User: The target is RaiA (YfiA), the stationary phase translation inhibitor and ribosome stability factor.

Target sequence: MKVEITGNNIDITPGIRERIEGKFKKLEAKRNLDIIGRHASVTKRANGKHKVEAYATIAGGKVVASAEQEDLFGAIREMYQKLERQLDKLQHKGEARRATHAQAPGVEEPEVELEEE

Starting binder sequence: MSPAARRIRAALDRAIREGADDPIDELIRLIRREGGPEARRMLRIANADYDKWMRMDPRDFLRDLARRA

The two are predicted to dock like this:
């Protein structure tokens, strides 16, 4: 598995890399998706917080998520959970409330009013 | 092991039995949920060396954190 990982003000150690790669592997396995591009960045801010941003490229689109927490473990977990939710939306898009979907701005502003399933 | 660490371990074991997606994530979540000075020390210790802690078995991870906190 190939994930492009960059660090800003933090070294991307083998442990950090392995953790992020594991999240992408899990994301693919749970959804039977063919993710064709995987990118993540980790930023350690001056105040000690960690920002993790990631995007996954699939056929027909890209999903992006980010999270910021005091601990890197939590930031990575939250980023992963957000990616999961975005992929769920693409497959079964907010099936509870389609009207809300039409009004809510997504990461991008596409006319992605999918009948998602 | 402290009462807090025992509660965290019991919840971790339960999560693993129930097929948690990522036991390390569960461990961190459980530590944060526990709260208090010991839990905060555990998180600080974990954050001091991501390379060491991100690669460990979660039960060994908890045991080591509990000893150091």
């Amino acid at each position: 598995m190939k994930v492009e990982i960059t660090g800003n003000n933090i070294d991307i150690t083998p442990g950090i890399r392995e953790r992020i790669e594991g999240k992408f592997k899990k994301l693919e396995a749970k959804r039977n998706l063919d993710i064709i591009g995987r990118h993540a960045s980790v930023t350690k801010r001056a105040n000690g917080k960690h920002k993790v941003e990631a995007y996954a490229t699939i056929a027909g689109g890209k999903v992006v998520a980010s999270a910021e927490q005091e601990d890197l473990f939590g930031a990575i977990r939250e980023m992963y959970q957000k990616l999961e939710r975005q992929l769920d939306k693409l497959q079964h898009k907010g099936e509870a409330r389609r009207a809300t979907h039409a009004q809510a701005p997504g990461v991008e502003e596409p006319e992605v009013e999918l009948e998602e399933e | 092991m402290s009462p807090a660490a025992r509660r965290i371990r019991a919840a971790l074991d339960r999560a693993i039995r129930e097929g948690a997606d990522d036991p390390i994530d569960e461990l961190i979540r459980l530590i944060r949920r526990e709260g208090g000075p010991e839990a905060r020390r555990m998180l600080r210790i974990a954050n001091a060396d991501y390379d060491k802690w991100m690669r460990m078995d979660p039960r060994d991870f908890l045991r080591d954190l509990a000893r150091r906190a």

Reply: All structures and binding changes described here are computational predictions, not observations.

User: What does I24V do in the first round?

Reply: Predicted affinity is about the same. The smaller valine rests against the target's Arg19 and Phe73 just as Ile24 does, and the starting binder remains the parent sequence.

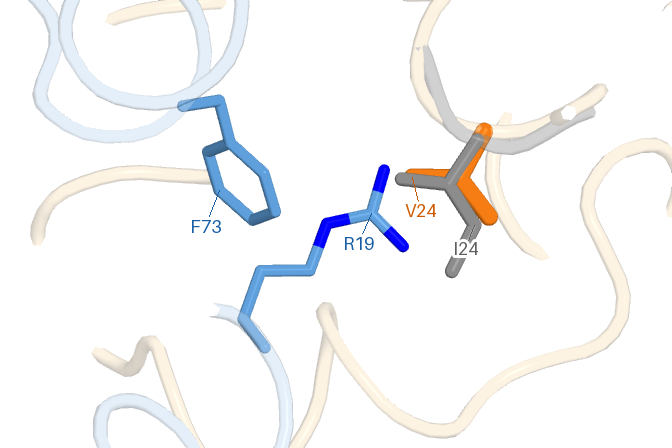
I24V beside target Arg19 and Phe73, with the old side chain gray, the new one orange and target residues blue. Each close-up shows one of several predicted models, with close polar atoms joined by dashes; the description keeps to bonds found in a majority of the models.

User: What about D22R?

Reply: The variant is expected to be a far weaker binder. Asp22, in a binder loop, forms salt bridges with the target's Arg19, Lys23 and Lys26. With arginine there is no reliable bound arrangement, probably because that positive patch repels it.

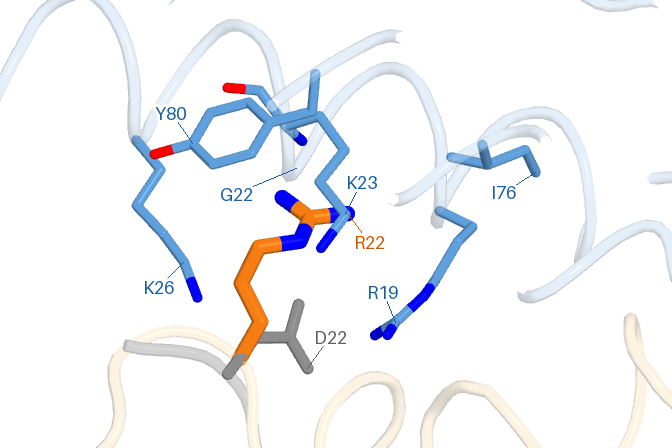
D22R laid onto the parent's pose, near target Arg19, Lys23 and Lys26.

User: And D25N?

Reply: Predicted affinity is much lower. From the binder's second helix, Asp25 pairs with target Arg19 and Lys23 and lies against Arg77. Asparagine is similar in size but neutral, and the binding mode becomes uncertain, suggesting that the charge matters.

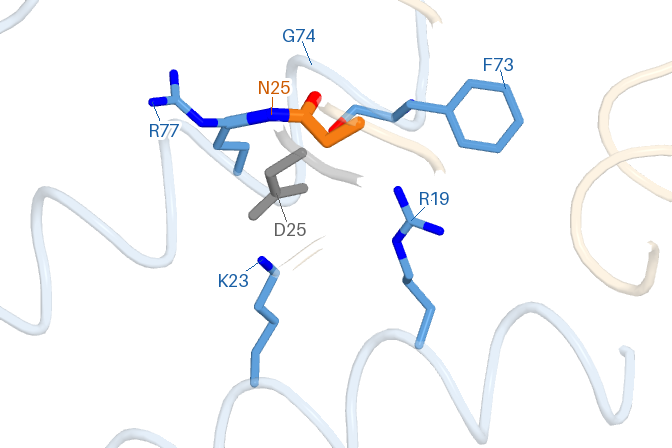
D25N with target Arg19, Lys23 and Arg77.

User: How does D22E fare?

Reply: The modelled interaction gets far weaker, with no dependable placement of the binder. Glutamate keeps the charge but adds a carbon, so the salt bridges may depend on aspartate's shorter reach.

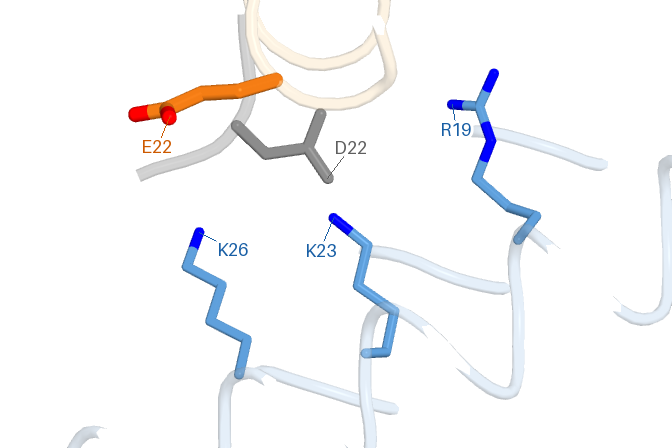
D22E with target Arg19, Lys23 and Lys26.

User: What happens with I24D and M54Q together?

Reply: The pair is inferior by the score. Binder Ile24 and Met54 both touch target Arg19 and Phe73, and Met54, in the fourth helix, also reaches Gly15, Ile16 and Leu72. The variant cannot be placed with confidence. Polar groups probably suit this largely nonpolar surface poorly, though neither mutation can be blamed alone.

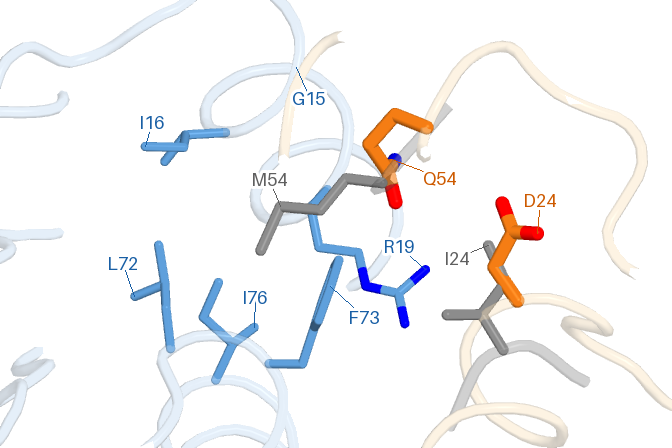
I24D and M54Q near target Ile16, Arg19, Leu72 and Phe73.

User: And I24L?

Reply: Predicted affinity is higher, and this becomes the parent sequence. Leucine still meets target Arg19 and Phe73. Elsewhere, binder Ala46 gains contact with Phe73, while binder Asp51 loses its hydrogen bond to target Thr13. Leucine's different branching may let the helices settle better around the ring.

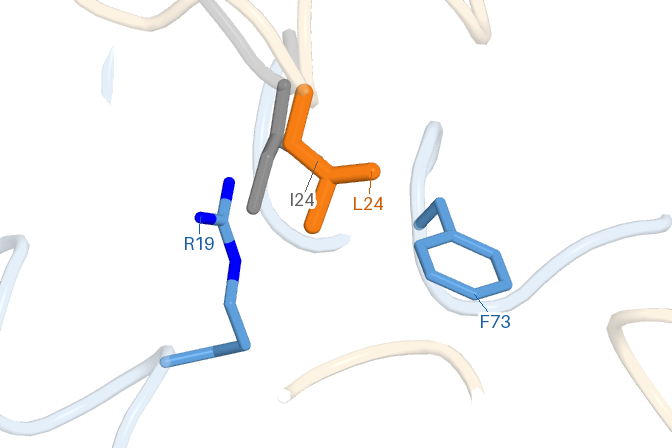
I24L with target Arg19 and Phe73.

User: What does Y50P do?

Reply: The modelled interaction gets stronger, and the mutation is kept. Tyr50, in the binder's fourth helix, touches target Ile10, Ile16, His50, Leu72 and Phe73 and hydrogen-bonds to His50. Proline retains only Leu72 and Phe73. However, binder Asn47 gains a hydrogen bond to target Asp71 and contact with Phe73, and binder Asp51 regains its bond to Thr13. Binder Arg32 loses its links to target Gln69 and Asp71, and binder Arg55 its salt bridge to target Glu18. This trade does not clearly explain the gain, though proline may steady the start of the helix.

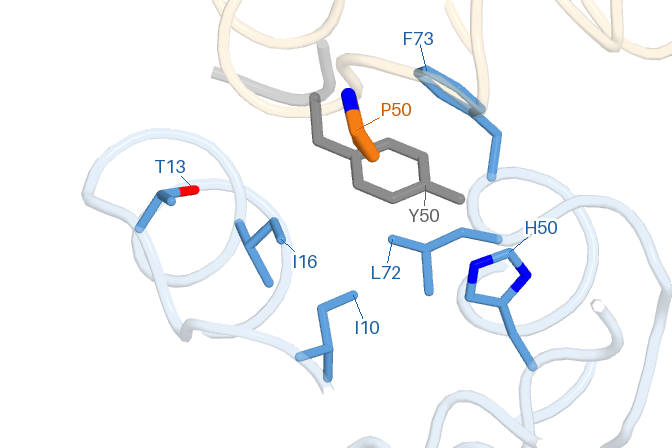
Y50P near target Ile16, His50, Leu72 and Phe73.

User: How about D21Q with D22Y?

Reply: This variant is far inferior by the score. Both loop acids of the binder pair with target Lys26, and Asp22 also with Arg19 and Lys23. Without them, no convincing complex emerges. Lost charge pairing is a likely cause, but the two effects are not separated.

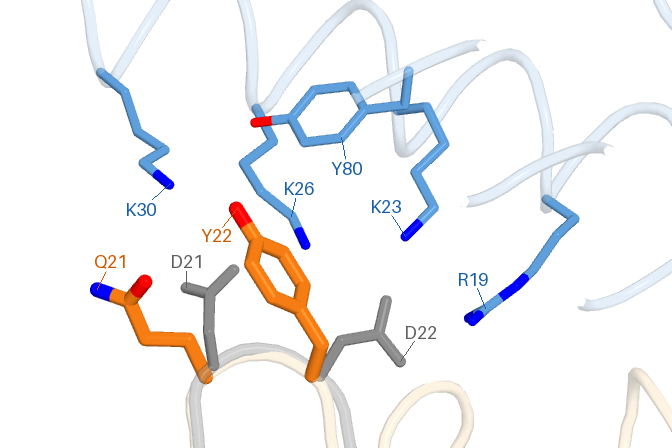
D21Q and D22Y laid onto the parent's pose, near target Arg19, Lys23, Lys26 and Lys30.

User: And L24F?

Reply: A weaker binder is expected, so Leu24 stays. Phenylalanine touches the same target residues, Arg19 and Phe73, so the contacts give no reason. Its rigid ring may be too bulky here.

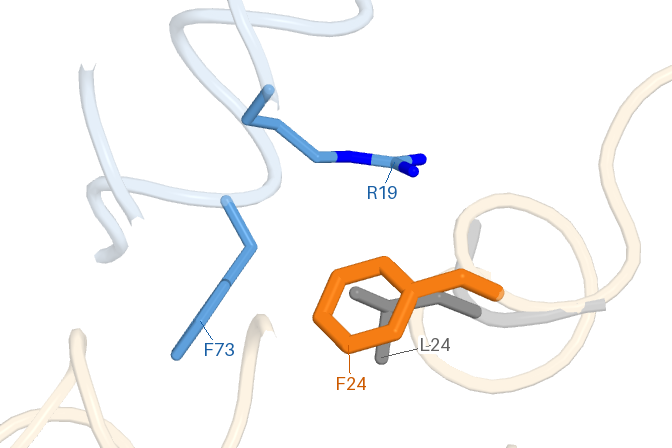
L24F with target Arg19 and Phe73.

User: What comes of W53Y?

Reply: Predicted affinity is much higher, and Tyr53 joins the parent sequence. Either ring lies against target Phe73 from the binder's fourth helix. Binder Arg32 recovers its hydrogen bond to target Gln69 but also approaches the like-charged Arg77. The smaller ring may fit better, though these contacts do not account for so large a gain.

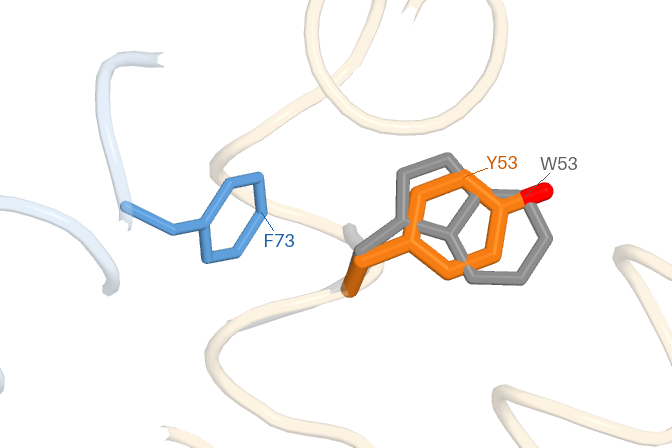
W53Y beside target Phe73.

User: What about a round with D51N and F61M?

Reply: Together they are superior by the score, and both carry forward. Binder Asn51 keeps the hydrogen bonds to target Thr13 and the Gly15 backbone, while Met61, in the fifth helix, takes over the contact with target Phe73. The binder's Asp21 backbone gains a hydrogen bond to target Lys26, and its Arg55 pairs with target Glu18 again. Neither mutation can be credited alone.

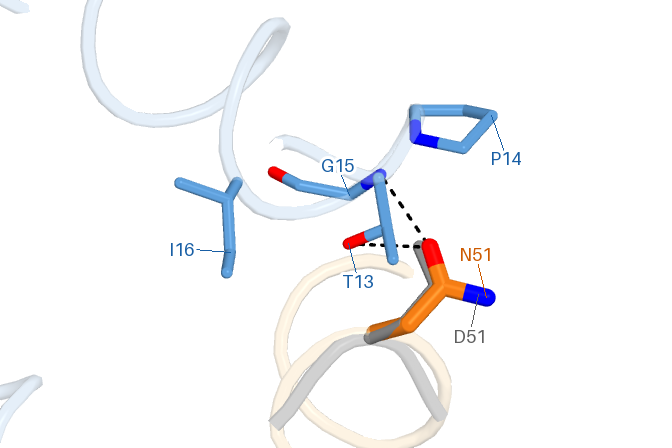
D51N with target Thr13, Pro14, Gly15 and Ile16.

User: And R55A?

Reply: The modelled interaction gets weaker. Binder Arg55 lies against target Gly15 and pairs with Glu18, whereas alanine makes no lasting contact. That loss probably explains the drop, and arginine stays.

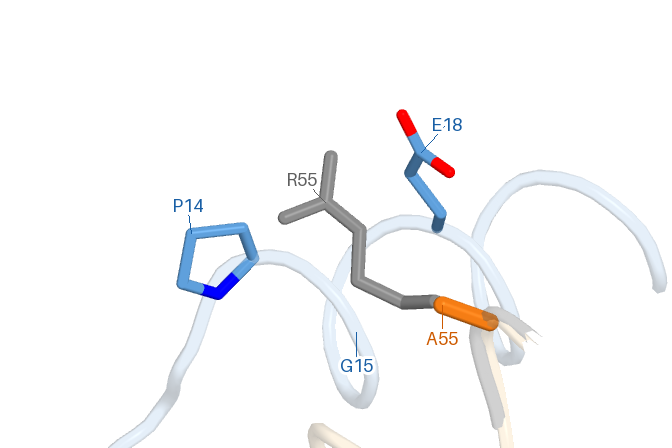
R55A with target Pro14, Gly15 and Glu18.

User: How do D25R and I28Y do?

Reply: Predicted affinity is far lower. In the parent sequence, Asp25 pairs with target Arg19 and Lys23, and Ile28 touches target Phe73. The variant has no trustworthy binding mode. Charge repulsion and crowding by tyrosine could each contribute.

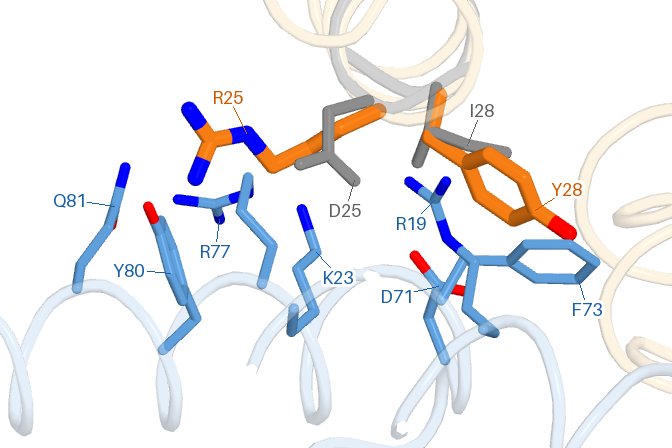
D25R and I28Y laid onto the parent's pose, near target Arg19, Lys23, Phe73 and Arg77.

User: What about D25H?

Reply: It is expected to be a much weaker binder. Histidine touches and hydrogen-bonds to target Arg77, and binder Met54 gains contact with target Ile76. But position 25 loses its salt bridges to Arg19 and Lys23, and binder Asp22 loses its bridge to Lys26. The new contacts apparently cannot replace that charge pairing.

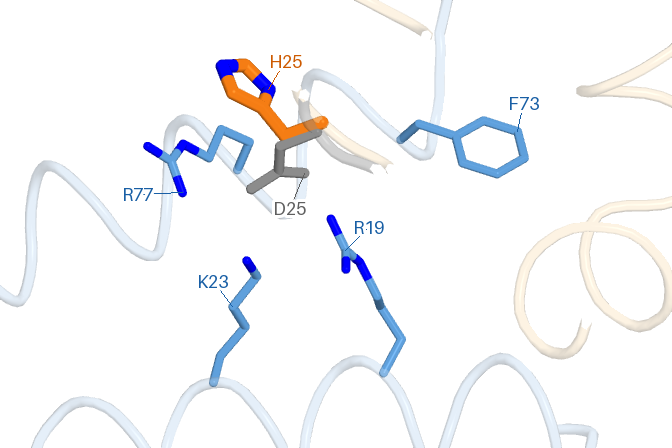
D25H with target Arg19, Lys23, Phe73 and Arg77.

User: And L24M with M54I?

Reply: By the score, the pair is far inferior. Binder Met24 keeps leucine's partners, but Ile54 holds only target Gly15, Arg19 and Phe73, losing Ile16 and Leu72. The binder's Asp21 backbone also loses its bond to Lys26. Branched isoleucine may lack methionine's reach, although its effect is not isolated.

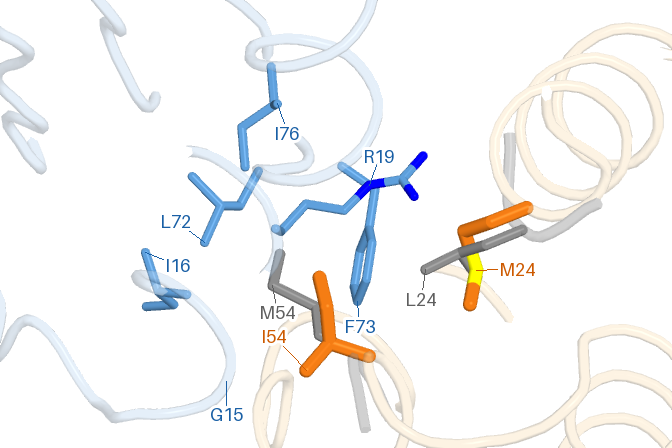
L24M and M54I near target Ile16, Arg19, Leu72 and Phe73.

User: What does L43I do?

Reply: Predicted affinity is essentially unchanged, and the parent sequence stands. Leu43, in the binder's third helix, only grazes target Asp71. Isoleucine makes fuller contact, but a nonpolar group against an acid probably adds little.

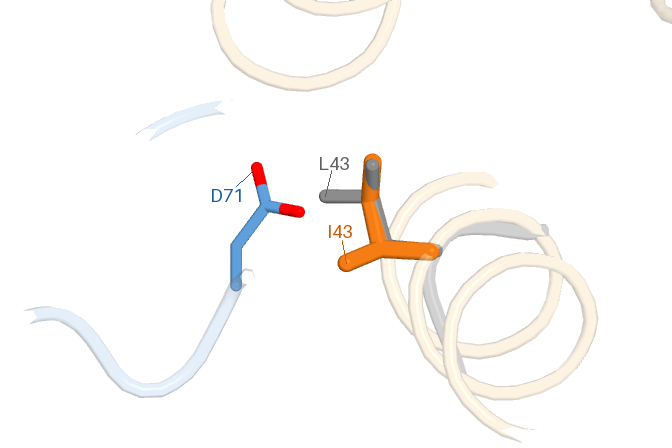
L43I beside target Asp71.

User: Which design ranks best overall?

Reply: The one carrying I24L, Y50P, D51N, W53Y and F61M, which is expected to be a far stronger binder than the start.

Its sequence: MSPAARRIRAALDRAIREGADDPLDELIRLIRREGGPEARRMLRIANADPNKYMRMDPRDMLRDLARRA

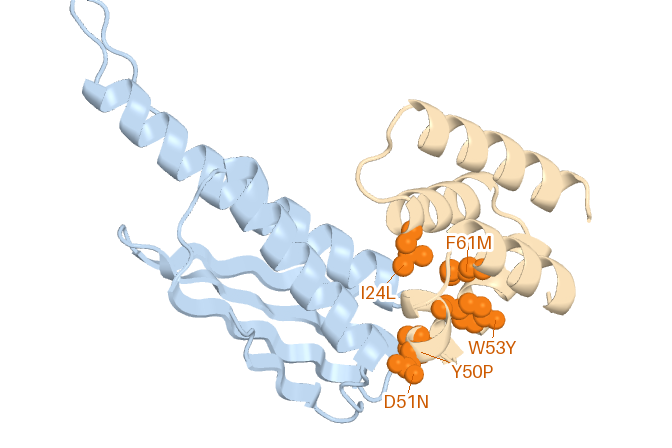
The whole final complex, with the target pale blue, the binder pale orange and side chains that differ from the start as orange spheres.

User: What does this target want from a binder?

Reply: The predictions favor aspartates at binder positions 22 and 25, facing the target's basic patch of Arg19, Lys23 and Lys26. Every replacement tried lowers predicted affinity sharply, even glutamate at 22 and asparagine at 25.

They also favor enclosing target Phe73 with the binder's Leu24, Ile28, Ala46, Pro50, Tyr53, Met54 and Met61. Fit seems to matter more than bulk: leucine outranks isoleucine and phenylalanine at 24, proline outranks tyrosine at 50, and tyrosine outranks tryptophan at 53. At the rim, binder Arg55 pairs with target Glu18, while the binder's Asp21, Arg32, Asn47 and Asn51 add polar contacts.

The predictions argue against removing or reversing the charge at 22 or 25, trimming Arg55 to alanine, or putting polar groups at 24 and 54. Methionine looks the safest choice at 54, though it is only ever replaced alongside another mutation.